The target is a PadR family transcriptional regulator from a Thermoprotei archaeon.

Target sequence: MFRRKFYRKIKKELSAGFYAVIIMMILSKYGACYGYKILKIIQELSQGFLKPSESTIYELLHSLQKEGVVKSYWAEVSGGVPRKYYELTEEGRKCLSEILSLVEDFLKAFERIRGELL

Starting minibinder: GEPDLTPEQSFDIVDVVADMEAKAVRAYGLNRRQARALARKLLEQKVGGPVSDDFVDSAMKLVDIFLN

Structure prediction before any mutation:
């Protein structure tokens, strides 16, 4: 069997390439979401295969906001601690359709290469 | 996480405290010791009691993310 450490490294590297797109798809489908809910939705939709850390979610949302892909606002919740919600900007929605085509192209390319070599 | 908080509550508290703290660091040029002392104070305010060093560490990690 291969080493658990190397397996986790490769899984992390592959996952990192998809998390931003997954977050954008979640926000497109469900509308505005808070960060912890996004984390949970990723876990649920992947049936536990993807378990991003909290810091990974913070980093991705912060980066997407800096790029103008998402915007955020604070809202009051029960218990007095405000909660930050994220939603796609107009630019983010335009980006998503192009990025989904890119992901499709990568998947097709990967499968072609896999068929030639394996 | 803190014993009296759900993971979701901890996430939200760390998020709001790190946001407040990052703004204060920028505005006042706080050094690391000052920033950590402020983070503990803000976390204790939101929790309503003392907080662990691990919880303060979680907030400081997110402050670093927001400052970059």
């Amino acid at each position: 069997m291969f080493r658990r450490k190397f397996y986790r490294k490769i899984k992390k590297e592959l996952s990192a390439g998809f998390y931003a797109v997954i977050i954008m798809m979640i926000l497109s489908k469900y509308g505005a979401c808070y960060g912890y809910k996004i984390l949970k939705i990723i876990q649920e939709l992947s049936q536990g295969f993807l378990k991003p850390s909290e810091s990974t979610i913070y980093e991705l949302l912060h980066s997407l906001q800096k790029e103008g892909v998402v915007k955020s606002y604070w809202a009051e919740v029960s218990g007095g601690v405000p909660r930050k919600y994220y939603e796609l900007t107009e630019e983010g929605r335009k980006c998503l359709s192009e990025i989904l085509s890119l992901v499709e192209d990568f998947l097709k390319a990967f499968e072609r290469i896999r068929g030639e070599l394996l | 996480g803190e014993p009296d908080l759900t993971p979701e509550q901890s996430f939200d508290i760390v998020d709001v405290v790190a946001d407040m703290e990052a703004k204060a660091v920028r505005a006042y040029g706080l050094n690391r010791r000052q920033a950590r002392a402020l983070a503990r104070k803000l976390l204790e305010q939101k929790v309503g009691g003392p907080v662990s060093d691990d919880f303060v560490d979680s907030a400081m990690k997110l402050v670093d993310i927001f400052l970059n």

All structures and effects on binding are a prediction model's presumably reasonable guesses, not measurements.

## Variant 1: D15E

D15E, in binder helix 1, is expected to enhance affinity over the starting design. The aspartate rests against target Y58 alone, while glutamate also reaches target K84 and hydrogen-bonds to Y86. The extra methylene probably brings the carboxylate within range of these polar partners. This variant becomes the template, the design on which replacements are made and against which they are judged.

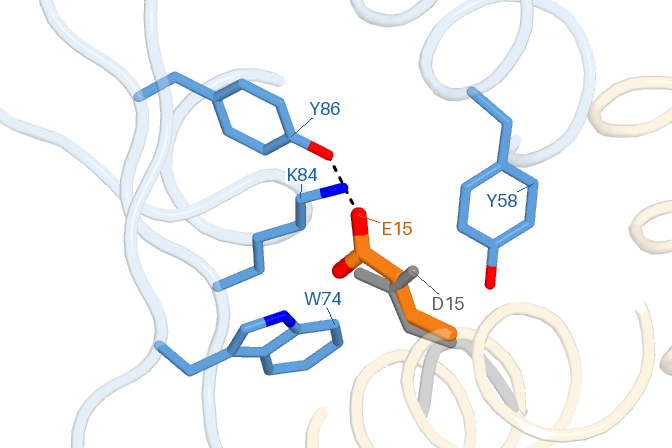
D15E, with the old side chain in gray, the new one in orange, and target Y58, W74, K84 and Y86 in blue. The close-ups each come from a single predicted structure, whose polar contacts are dashed; the description keeps to bonds found in a majority of the models.

## Variant 2: K46R

K46R, in helix 2, ranks about level with the template. Lysine has no consistent target partner, and arginine only grazes target G80 and P82, apparently too lightly to matter. K46 stays.

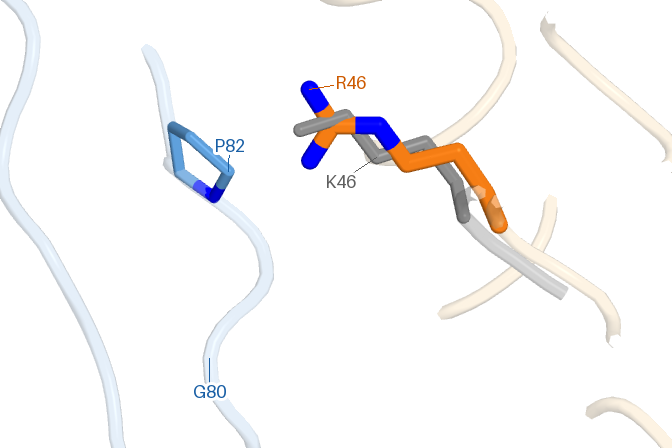
K46R beside target G80 and P82.

## Variant 3: E8W

With E8W, in helix 1, predicted affinity falls sharply. The glutamate lies against target Y34 and Y36, hydrogen-bonds to Y34 and forms a salt bridge with R83. The tryptophan variant cannot be placed reliably on the target, perhaps because its bulky ring does not fit here. E8 stays.

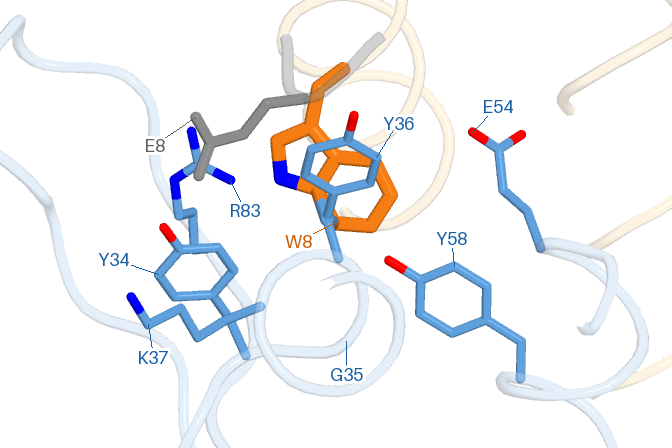
E8W among target residues including Y34, Y36 and R83.

## Variant 4: L62P

L62P, in helix 3, ranks lower and is dropped. Proline keeps leucine's contact with target Y58 and adds H62. Binder F11 gains target I57, and binder E15 gains contacts with target H62 and Y86. However, binder I65 leaves target E59, and backbone hydrogen bonds are lost between binder F11 and target Y58 and between binder N68 and target K66. Proline may distort the helix and shift the fit.

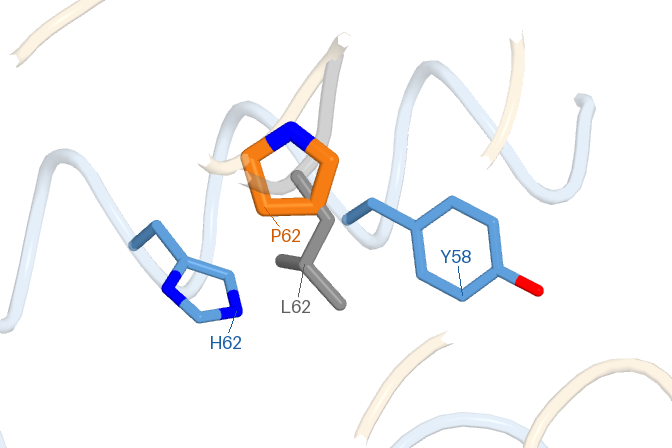
L62P with target Y58 and H62, the old binder laid onto the new pose.

## Variant 5: E8G

E8G leaves predicted affinity essentially unchanged. Glycine gives up the interactions with target Y34 and R83 and merely brushes Y36. The glutamate's contacts thus seem dispensable, suggesting that tryptophan's problem is bulk. The template keeps E8.

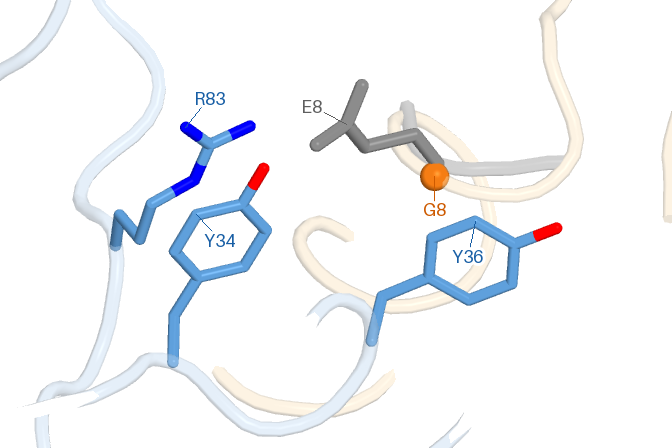
E8G with target Y34, Y36 and R83.

## Variant 6: V16I

V16I, in helix 1, ranks about the same and is not kept. Valine touches target W74 and P82, whereas isoleucine retains only W74. New packing of binder F11 on target I57 and binder E15 on target Y86 brings no net advantage.

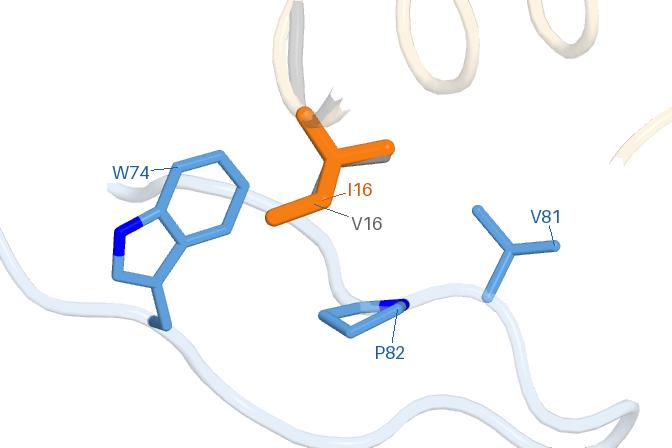
V16I near target W74, V81 and P82.

## Variant 7: I13F

I13F, in helix 1, is expected to reduce affinity. Both side chains sit against target V81, so the contacts do not explain the drop. A rigid aromatic ring may suit this small hydrophobic partner less well. I13 stays.

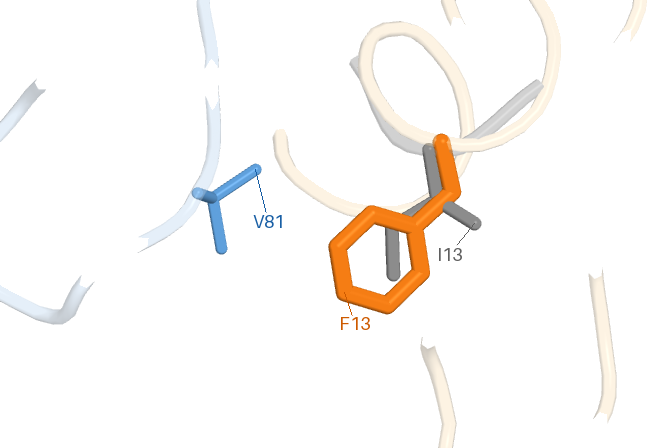
I13F next to target V81.

## Variant 8: D19V

The helix 1 replacement D19V makes little difference to the ranking. Valine leans on target W74 as aspartate does, so the negative charge appears unnecessary. The template is unchanged.

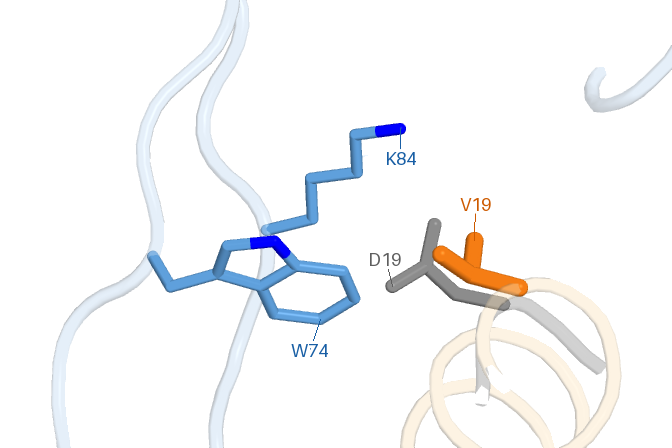
D19V with target W74 and K84.

## Variant 9: D19L

D19L ranks far lower and is discarded. Where aspartate meets target W74, leucine yields no dependable model of the complex. Since valine is tolerated, leucine's longer reach is a likelier cause than hydrophobicity alone.

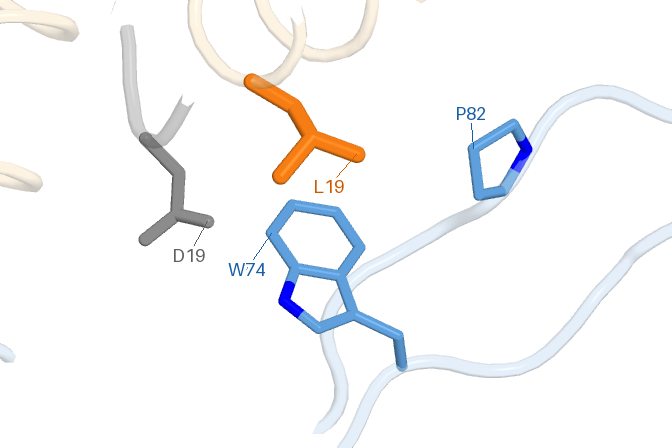
D19L with target W74 and P82.

## Variant 10: E15R

A large loss of affinity is expected from E15R. Glutamate contacts target Y58 and K84 and hydrogen-bonds to Y86, but with arginine the binder's placement becomes uncertain. A long, positive side chain beside target K84 is plausibly repelled. E15 stays.

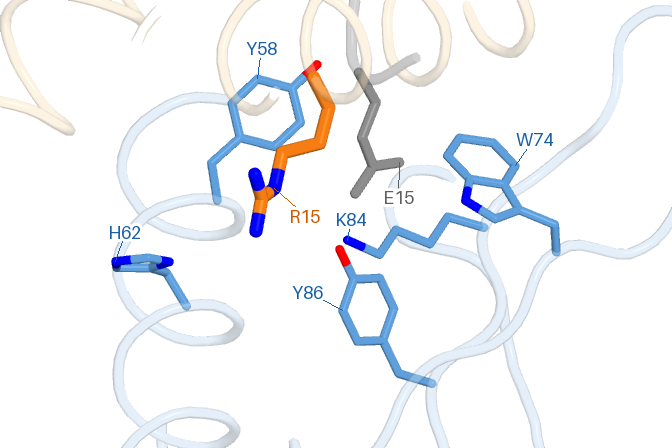
E15R among target Y58, H62, W74, K84 and Y86.

## Variant 11: E15W

E15W ranks below the template and is not kept. Tryptophan spreads over target Y58, L61, W74, K84 and Y86, but lacks glutamate's hydrogen bond to Y86. The backbone hydrogen bond between binder F11 and target Y58 also disappears. Broader packing seemingly cannot make up for these polar interactions.

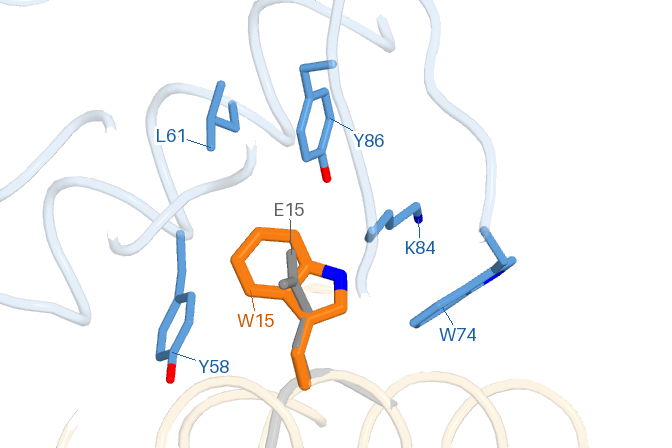
E15W with target Y58, L61, W74, K84 and Y86.

## Variant 12: F11V

F11V, in helix 1, is expected to reduce affinity greatly. Phenylalanine nestles among target G35, Y36, E54 and Y58, and the valine variant has no trustworthy bound arrangement. A short, branched side chain probably leaves this site underfilled. F11 stays.

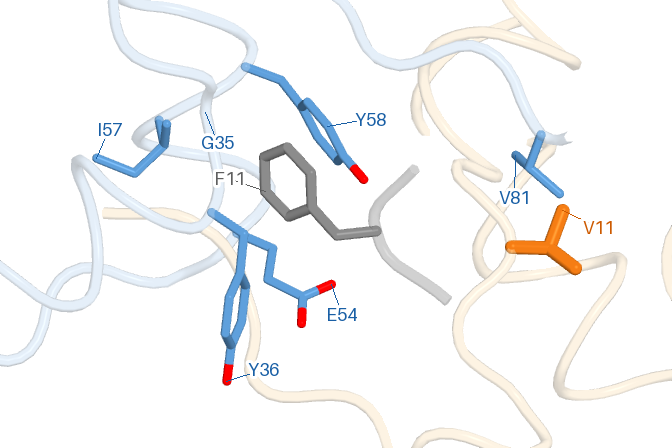
F11V laid onto the earlier design's pose, with target residues including G35, Y36, E54 and Y58.

## Variant 13: D19N

D19N is neutral in the ranking, so D19 remains. Asparagine preserves the contact with target W74, and binder F11 picks up target I57. As with valine, removing the charge seems to cost nothing.

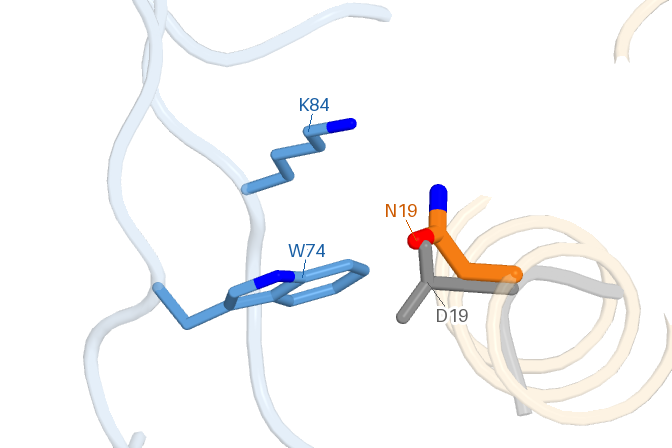
D19N with target W74 and K84.

## Variant 14: L62A

L62A ranks far higher and becomes the template. Alanine still touches target Y58, while binder F11 gains target I57, binder I65 gains target S55, and binder F66 gains target Y58. A smaller side chain likely lets helix 3 settle closer, and alanine, unlike proline, favors a regular helix.

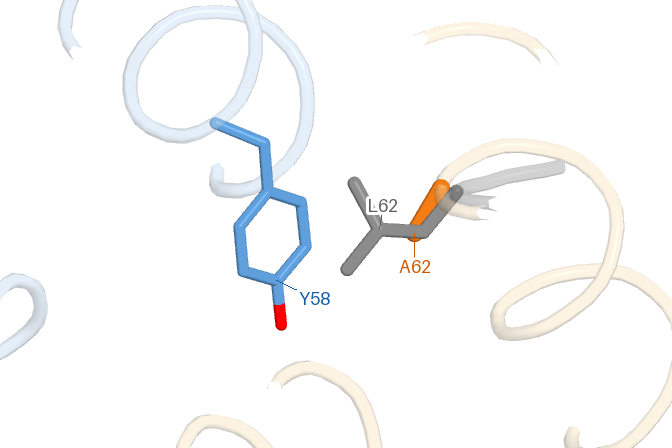
L62A beside target Y58.

## Variant 15: V14A

Predicted affinity drops steeply with V14A, in helix 1. In the current template, valine presses against target Y58, whereas the alanine variant cannot be positioned with confidence. The two lost methyl groups may be needed to support the packing around that ring. V14 stays.

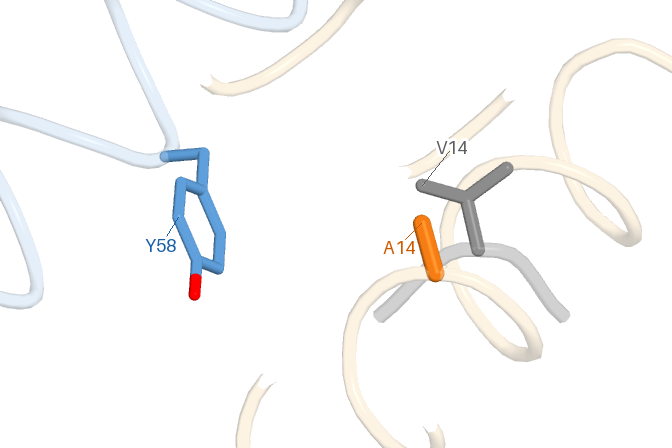
V14A beside target Y58.

## Variant 16: F66Y

F66Y, in helix 3, ranks lower and is set aside. Phenylalanine lies against target Y58 and H62, but tyrosine only skims H62, K84 and Y86. Binder I65 loses target S55, and binder F11 loses its backbone hydrogen bond with target Y58. Accommodating the hydroxyl probably displaces the ring.

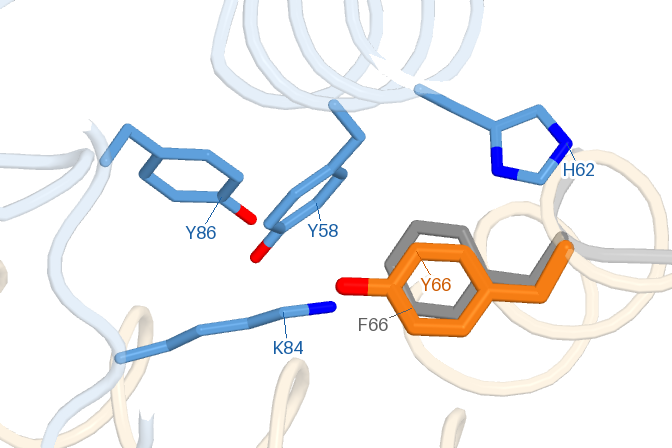
F66Y with target Y58, H62, K84 and Y86.

## Variant 17: E21V

E21V, in helix 1, is expected to enhance affinity and joins the template. Neither residue makes a persistent target contact, so the interface offers no direct explanation. An effect on the binder's own packing or charge is possible.

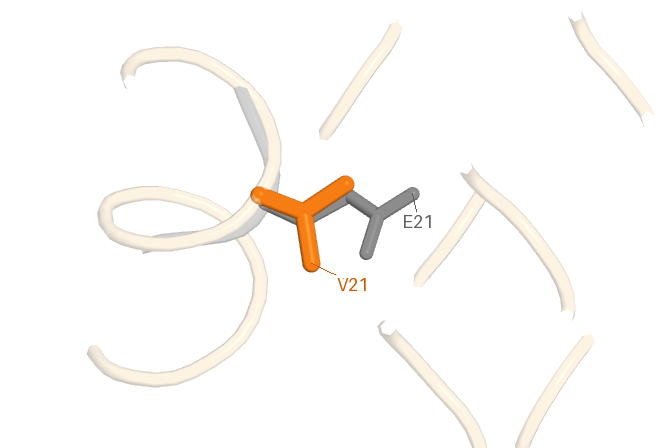
E21V, with no target residue close enough to be drawn.

## Variant 18: F11M

F11M ranks lower, and F11 is retained. Methionine reproduces the contacts with target G35, Y36, E54, I57 and Y58, including the backbone hydrogen bond. However, binder F66 loses both its packing and its backbone hydrogen bond with target H62. The rigid ring at position 11 may help hold the wider interface in register.

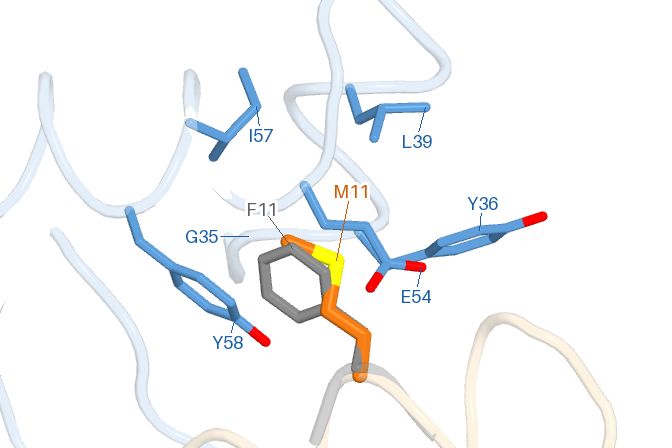
F11M among target G35, Y36, L39, E54, I57 and Y58.

## Final design

The best design carries D15E+E21V+L62A. It ranks far higher than the start, and its interface is predicted with confidence.

Final sequence: GEPDLTPEQSFDIVEVVADMVAKAVRAYGLNRRQARALARKLLEQKVGGPVSDDFVDSAMKAVDIFLN

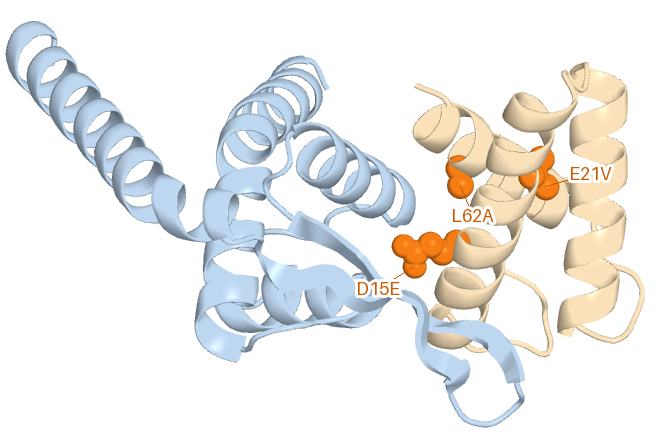
The whole final complex, with the target in pale blue, the binder in pale orange and side chains that differ from the start as orange spheres.

## What the predictions favor

The predictions favor close packing around target Y58, supplied by binder F11, V14 and E15 in helix 1 and A62, I65 and F66 in helix 3. Phenylalanine is preferred at position 11 over valine or methionine, and at 66 over tyrosine. Position 14 benefits from valine's bulk, while 62 does best with small, helix-friendly alanine. At 15, the preference is for an acid long enough to reach target K84 and hydrogen-bond to Y86.

Around this core, modest aliphatic side chains suit binder position 13, against target V81, and position 16, against target W74. Binder position 19 accepts aspartate, asparagine or valine, and position 8 can lose its salt bridge with little predicted effect. Away from the interface, valine is favored over glutamate at 21.

The predictions disfavor large aromatics at 8, 13 and 15, arginine at 15, leucine at 19, proline at 62, and smaller side chains at 11 or 14. Touching more of the target does not by itself raise predicted affinity: what seems to matter is whether a side chain lets both helices sit snugly around target Y58.